# Shaping a nanobody against a Mycolicibacterium DUF4926 protein

Let's begin with a glutamate. It sits in a loop of our target, a DUF4926 domain-containing protein from Mycolicibacterium, and offers both its side chain and its backbone for hydrogen bonding. Our binder is a nanobody of 118 residues.

Here is the target: MKASVNDSVELVVDVPGETQPWQIPKGTRGVVVEVFQHPVEGYAVDVSLPDASSSTEFRYDNVMLEPDQFIVVRSA

And here is the starting design: EVQLVESGGGLVQAGGSLRLSCAASGFPFMFSLMGWYRQAPGKQRVVVASITFRGNTYYPDSVKGRFTISRDNAKNTVYLQMNSLKPEDTAVYYCAKDRNKIGDADHWGQGTQVTVSS

Modelled complex:
Amino acid sequence: MKASVNDSVELVVDVPGETQPWQIPKGTRGVVVEVFQHPVEGYAVDVSLPDASSSTEFRYDNVMLEPDQFIVVRSA
Amino acid sequence: EVQLVESGGGLVQAGGSLRLSCAASGFPFMFSLMGWYRQAPGKQRVVVASITFRGNTYYPDSVKGRFTISRDNAKNTVYLQMNSLKPEDTAVYYCAKDRNKIGDADHWGQGTQVTVSS
């Protein structure tokens, strides 16, 4: 497995989000919350994004990632 | 190879219901953003329902409250329950796999005809 639950990761491609599927942009950081081995290696990652309307507001989403869509930036 | 096979279309009276099914293979279905689209004669193909990996759903106003998308990850199948059907719902309905966002389909089924008689 490329990553474990609680690892910090960074997206290297745009991916769809869950809460109104807009593209979650490349470079977004998040934390692995679930790991899947089947049907293929996969990772559910909670992400936070700056709210476009305020530098102090964040919006949150969850993304489903395959191994080639992210890098690990901190192992837990 | 991605394959999407729709079934369950047919002729129904206005006010009736139909349930469409789509059997999926050739990709990690459980991780996918799936949708139903429709194309009426002379019209563009448009999305009528979408469902995410986590089961979050999205509908345009024209079908909201009448159509329900669902998925069964154990069977690699996505469904569309259509209630309170109207003649204007008459179209070919397509199952699709969206790439990055709603309406960004990269693979389609062959379609199934739904005809709603008045």

Numbering runs sequentially along each chain, without an antibody scheme. All the structures and outcomes we discuss are computed, and none has been measured.

That glutamate is the target's Glu18, and the nanobody's second binding loop, CDR2, gathers around it. CDR1 covers a hydrophobic patch formed by target Phe36, Val40 and Met64, while CDR3 meets target Pro21 and Gln23. Each step starts from the best design so far and is compared with it.

## Step 1: Lys101 to Met

We start in CDR3, where Lys101 only grazes the target's Pro16 and Pro21. Changing it to methionine is expected to enhance affinity, so we keep the mutation. Met101 rests against target Pro21, their backbones form a hydrogen bond, and binder Arg99 gains hydrogen bonding to target Gln23. An uncharged, flexible side chain probably suits the proline's nonpolar ring better.

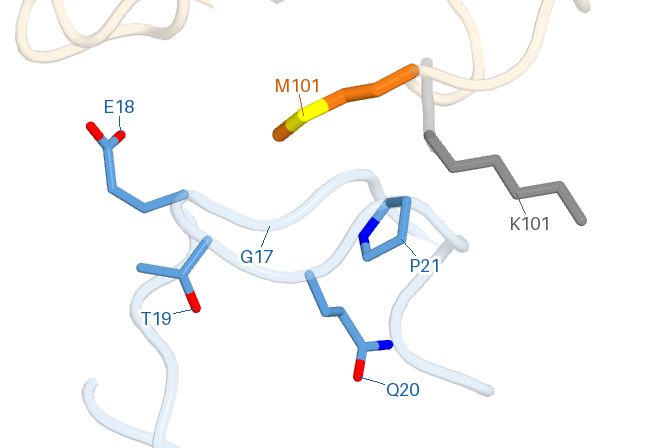
Lys101 to Met, with the old binder laid onto the new pose, shows the old side chain in gray, the new in orange and target Gly17 through Pro21 in blue. The close-ups each come from a single predicted structure, whose polar contacts are dashed; the discussion ignores those that don't recur across predictions.

## Step 2: Ser32 to Lys

Ser32, in CDR1, has no lasting contact with the target. With lysine there, the predicted effect is positive, and we carry it forward. Lys32 forms a salt bridge with target Glu66, suggesting that its length and positive charge engage a partner beyond serine's reach.

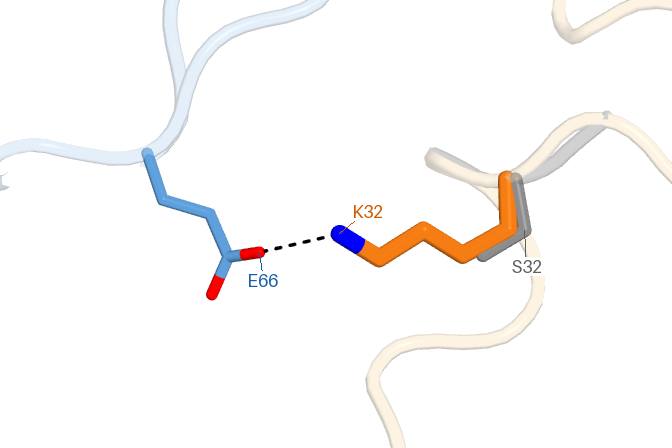
Ser32 to Lys is shown beside target Glu66.

## Step 3: Phe53 to Leu

Now to CDR2, where Phe53 lies against target Met64 and hydrogen bonds through its backbone to target Glu18. Leucine here is predicted to be very damaging. The complex has no reliable modelled arrangement, so we can only suspect that a branched side chain is a poor substitute for the flat ring.

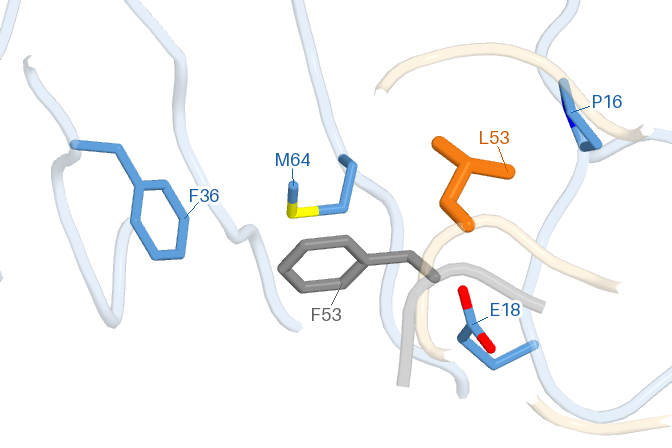
Phe53 to Leu appears with target Pro16, Glu18, Phe36 and Met64.

## Step 4: Phe53 to Asn

What about asparagine in place of that same ring, beside target Glu18 and Met64? The predicted effect is strongly negative, and the nanobody's placement is again uncertain. A small polar amide plausibly gives the target's methionine too little nonpolar cover.

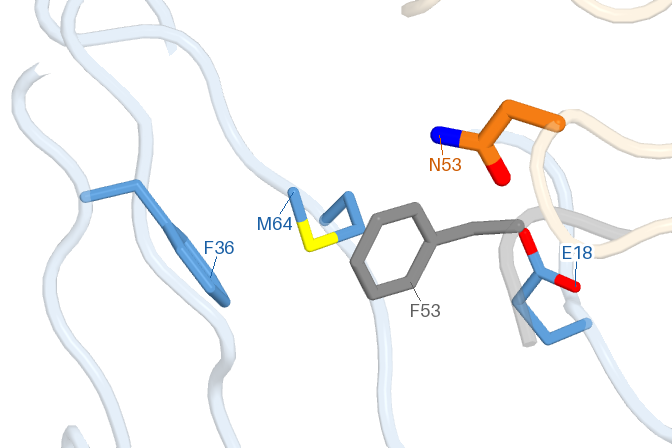
Target Glu18, Phe36 and Met64 are drawn around Phe53 to Asn.

## Step 5: Phe31 to Tyr and Asn100 to Asp

In CDR1, Phe31 nestles among target Phe36, Pro39, Val40, Gly42 and Met64; in CDR3, Asn100 touches target Trp22. With both mutations, the modelled interface deteriorates sharply.

Tyr31 keeps those neighbours and adds hydrogen bonds to the target backbone at His38 and Val40. Asp100 only skims the target, and binder Arg99 loses its bond to target Gln23. Taking a hydroxyl or a charge out of water may cost more than new bonds repay, but we cannot separate the two mutations.

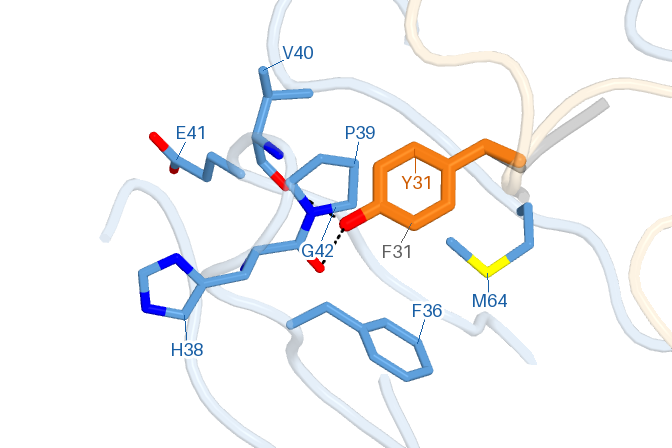
Phe31 to Tyr is shown among target Phe36, His38 through Gly42, and Met64.

## Step 6: Phe31 to Met

This time Phe31 alone changes, in its niche among target Phe36, Pro39 and Val40. Methionine is expected to reduce affinity greatly. It gives up those contacts and lies along target Gly42, Met64, Leu65 and Glu66. The niche seems to need the ring's shape as well as its hydrophobicity.

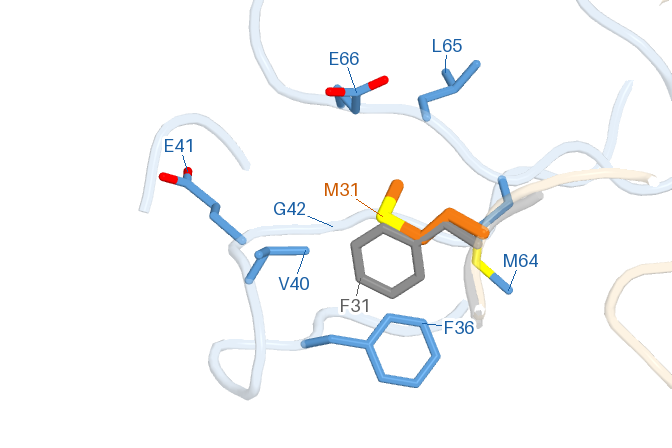
Phe31 to Met appears with target Phe36, Val40 through Gly42, and Met64 through Glu66.

## Step 7: Arg99 to Tyr

Arg99, in CDR3, uses its backbone to hydrogen bond with target Gln23. Swap in tyrosine and the predicted effect is negative. Tyr99 touches target Gln20 instead, and binder Ile102 parts from target Trp22. Because the lost bond belongs to the backbone, the side chain may matter through the way it positions the loop.

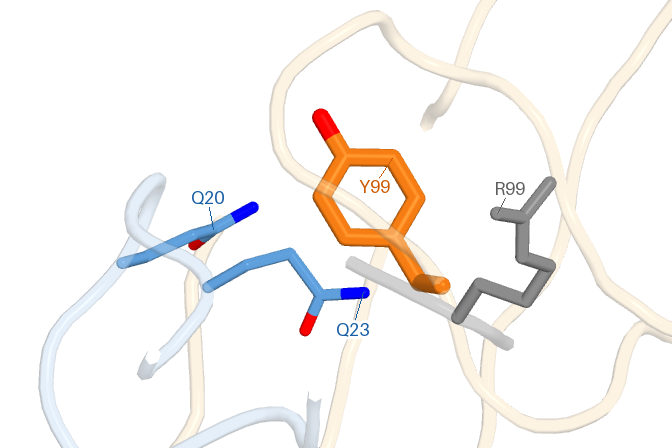
Arg99 to Tyr is drawn with target Gln20 and Gln23.

## Step 8: Met30 to Ser and Thr52 to Arg

Met30 of CDR1 leans on target Phe36, while Thr52 of CDR2 touches and hydrogen bonds to target Glu18. Together, the mutations are predicted to be highly damaging.

Ser30 just brushes target Pro39. Arg52 bonds to the target backbone at Glu18 and Gln20, but binder Asn56 and Tyr58 lose hydrogen bonds to Glu18. Lost hydrophobic contact, crowding around the glutamate, or both could be responsible.

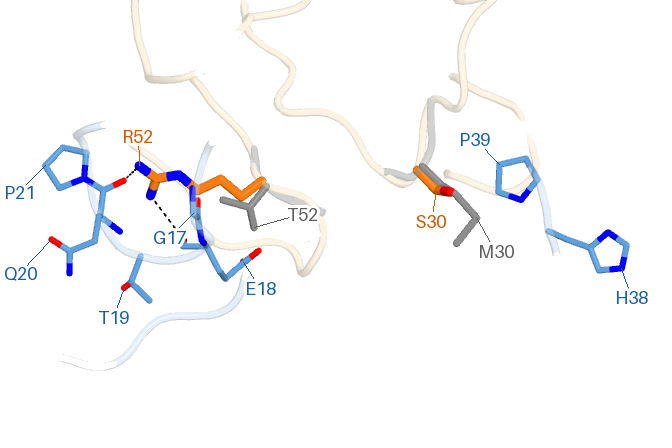
Thr52 to Arg and Met30 to Ser appear with target Gly17 through Pro21, His38 and Pro39.

## Step 9: Phe53 to Ile

We return to Phe53, next to target Glu18 and Met64, and try isoleucine. Affinity is expected to fall steeply, and no dependable binding geometry emerges. Taken with leucine and asparagine, this points toward a need for an aromatic ring.

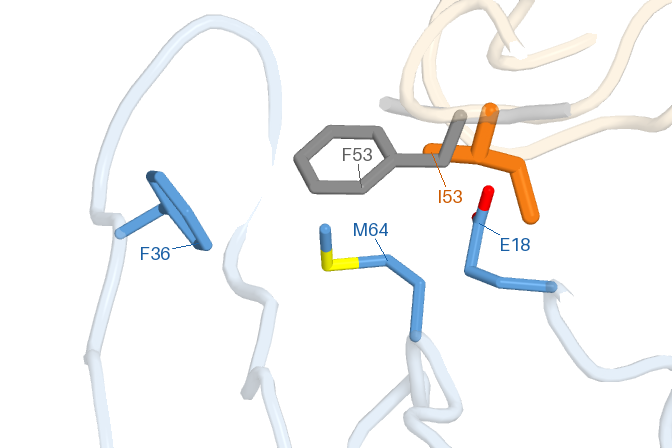
Phe53 to Ile is shown near target Glu18, Phe36 and Met64.

## Step 10: Arg99 to Ser

Next, serine replaces Arg99, whose backbone bonds to target Gln23. The modelled interface deteriorates badly. Ser99 finds no stable partner, and binder Met30 loses touch with target Phe36. Small and bulky replacements alike forfeit the backbone bond, so arginine may help hold CDR3 in place.

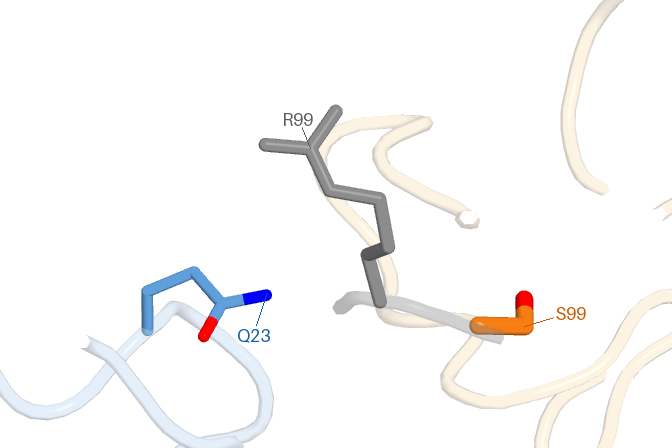
Target Gln23 is drawn beside Arg99 to Ser.

## Step 11: Lys32 to His and Ile102 to Phe

Lys32 makes our salt bridge to target Glu66, and Ile102 of CDR3 sits against target Pro21 and Trp22. Changing both has a strongly negative predicted effect, leaving no trustworthy structure to inspect. Histidine, shorter and mostly neutral, could lose the bridge, and phenylalanine could crowd the target loop; either might be to blame.

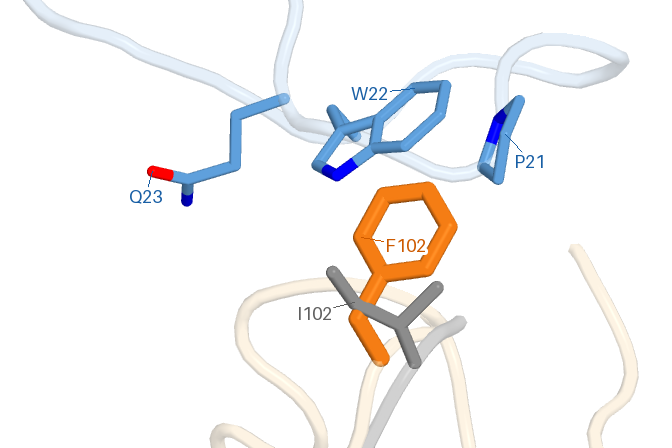
Ile102 to Phe is shown with target Pro21, Trp22 and Gln23, the variant laid onto the earlier design's pose.

## Step 12: Thr52 to Arg

Here arginine alone replaces Thr52, a hydrogen bond partner of target Glu18. The mutation is predicted to be severely damaging, even with binder Met30 intact.

Notice that Arg52 bonds to the glutamate's backbone and forms no salt bridge. Binder Asn56 trades its side-chain bond to Glu18 for a backbone one, and binder Tyr58 loses its bond to that residue. The long side chain apparently disturbs the network without gaining a charge pair.

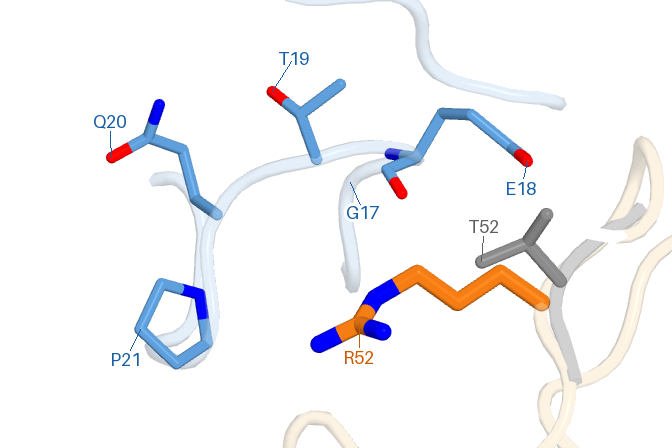
Thr52 to Arg appears alongside target Gly17 through Pro21.

## Step 13: Phe53 to Tyr and Asn100 to Val

Recall that Phe53 meets target Glu18 and Met64, and Asn100 meets target Trp22. With tyrosine and valine in their places, the modelled interface improves, and this becomes the best design so far.

Tyr53 contacts target Glu18, Val63 and Met64 and hydrogen bonds to target Asn62. Val100 settles against target Asp14, Val15 and Gln23. Meanwhile, binder Arg54 loses its salt bridge to target Glu34 and its hydrogen bond to Asn62. The new contacts presumably outweigh those losses, though this step cannot divide the credit.

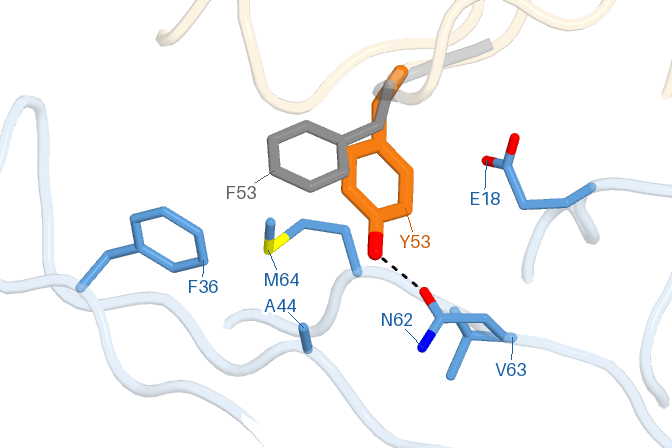
Phe53 to Tyr is shown among target Glu18, Phe36, Ala44 and Asn62 through Met64.

## Step 14: Pro28 to Phe

Back in CDR1, Pro28 rests on target Val40. Phenylalanine is expected to reduce affinity drastically, and the nanobody cannot be placed with confidence. Perhaps proline's rigidity shapes the loop, or the larger ring lacks room.

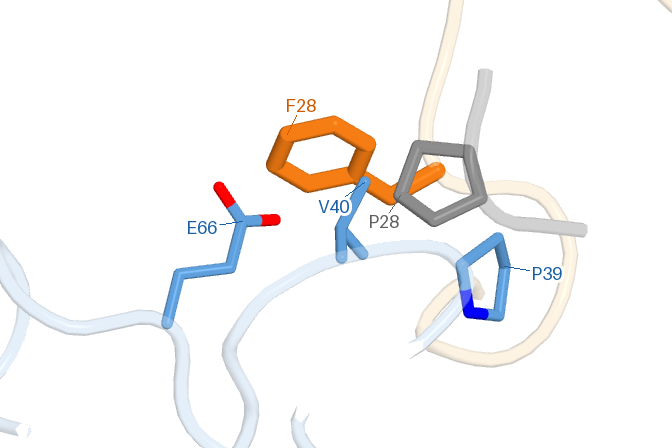
Pro28 to Phe is drawn with target Pro39, Val40 and Glu66.

## Step 15: Asn56 to His

Asn56, in CDR2, hydrogen bonds to both the backbone and the side chain of target Glu18. For histidine, the predicted effect is negative. His56 preserves that bonding, so its own contacts don't explain the result, although binder Tyr58 losing contact with target Trp22 may contribute.

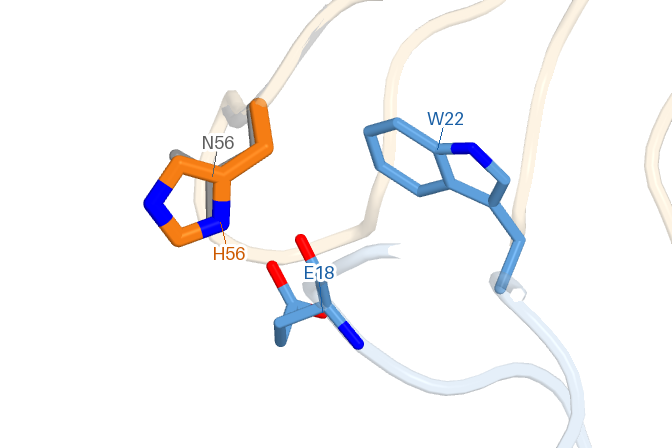
Asn56 to His appears with target Glu18 and Trp22.

## Step 16: Leu33 to Phe and Tyr53 to Asn

Leu33 of CDR1 touches target Pro16, and Tyr53 spans target Glu18 and Asn62 through Met64. This pair of mutations is predicted to be very damaging, with no convincing arrangement of the complex. Removing the ring at binder position 53 could suffice, given step 4, so Phe33's own effect stays unknown.

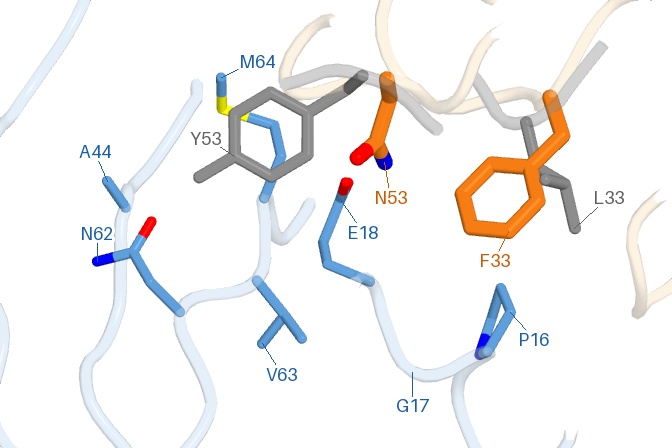
Tyr53 to Asn and Leu33 to Phe are shown with target Pro16 through Glu18, Ala44 and Asn62 through Met64.

## Step 17: Leu33 to Gly

Now Leu33, the neighbour of target Pro16, becomes glycine. The modelled interface deteriorates markedly. Gly33 makes no persistent contact, and binder Thr52 and Tyr58 separate from target Trp22, though Tyr58 gains hydrogen bonds to the target backbone. Leucine likely both covers the proline and steadies the surrounding fit.

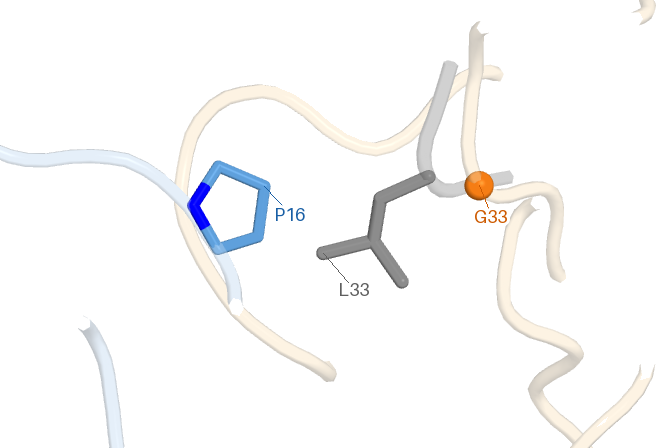
Leu33 to Gly is drawn beside target Pro16.

## Step 18: Met30 to Leu and Thr52 to Asn

At this point Met30 touches target Pro39, while Thr52 bonds to target Glu18 and contacts target Trp22. The predicted effect of changing both is strongly negative, and the binding geometry is unresolved. Each mutation roughly preserves polarity, so shape may be the issue, but we cannot say at which position.

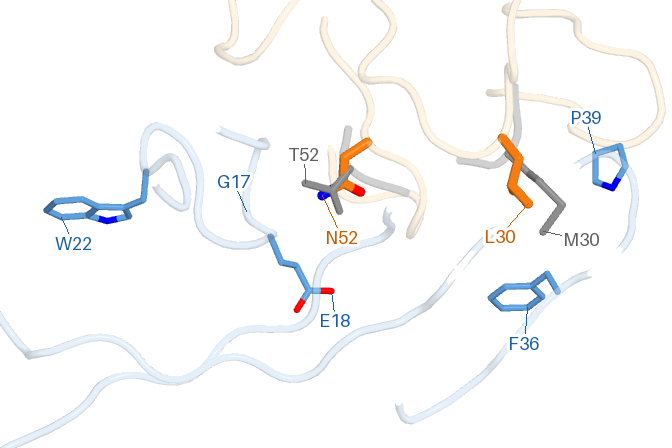
Thr52 to Asn and Met30 to Leu appear with target Gly17, Glu18, Trp22, Phe36 and Pro39.

## Step 19: Tyr53 to Phe

Tyr53 lies against target Glu18, Val63 and Met64 and bonds to target Asn62. Restoring phenylalanine, with binder Val100 retained, is expected to reduce affinity greatly.

Phe53 contacts target Phe36 and Met64 but has no hydroxyl to offer Asn62. Binder Arg54 recovers its bonds to target Glu34 and Asn62, apparently without compensating. This isolates the hydroxyl as important, at least alongside Val100, probably because of its hydrogen bond.

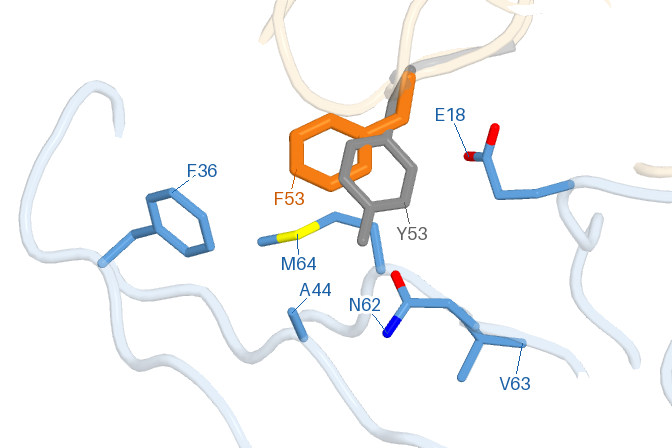
Tyr53 to Phe is shown among target Glu18, Phe36, Ala44 and Asn62 through Met64.

## What this target wants from a binder

The best design overall comes from step 13 and carries Ser32 to Lys, Phe53 to Tyr, Asn100 to Val and Lys101 to Met. Its interface is modelled with confidence, and its predicted affinity is much improved over the start.

Here is its sequence: EVQLVESGGGLVQAGGSLRLSCAASGFPFMFKLMGWYRQAPGKQRVVVASITYRGNTYYPDSVKGRFTISRDNAKNTVYLQMNSLKPEDTAVYYCAKDRVMIGDADHWGQGTQVTVSS

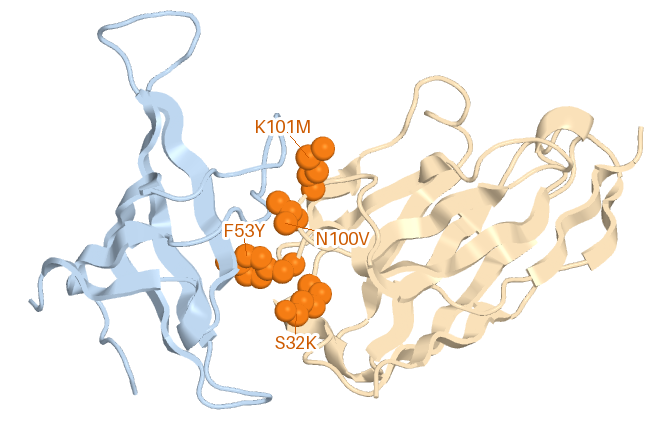
The whole final complex shows the target in pale blue, the binder in pale orange and the side chains that differ from the start as orange spheres.

So what do the predictions favor? Around target Glu18, they favor compact hydrogen bonding side chains, the binder's Thr52 and Asn56. Against the hydrophobic patch they favor rings: phenylalanine at binder position 31, and tyrosine at 53, where a hydroxyl can reach target Asn62. In CDR1, they prefer Lys32 opposite target Glu66, Pro28 against target Val40 and Leu33 over target Pro16. In CDR3, they prefer Arg99 and an uncharged Met101; Val100 and Ile102 add nonpolar contact, though neither has a demonstrated benefit of its own.

The predictions argue against removing either ring, putting arginine at binder position 52, replacing Arg99 or stripping away the side chain of Leu33. On this target, a new charge or hydrogen bond appears to help only when the surrounding fit can accommodate it.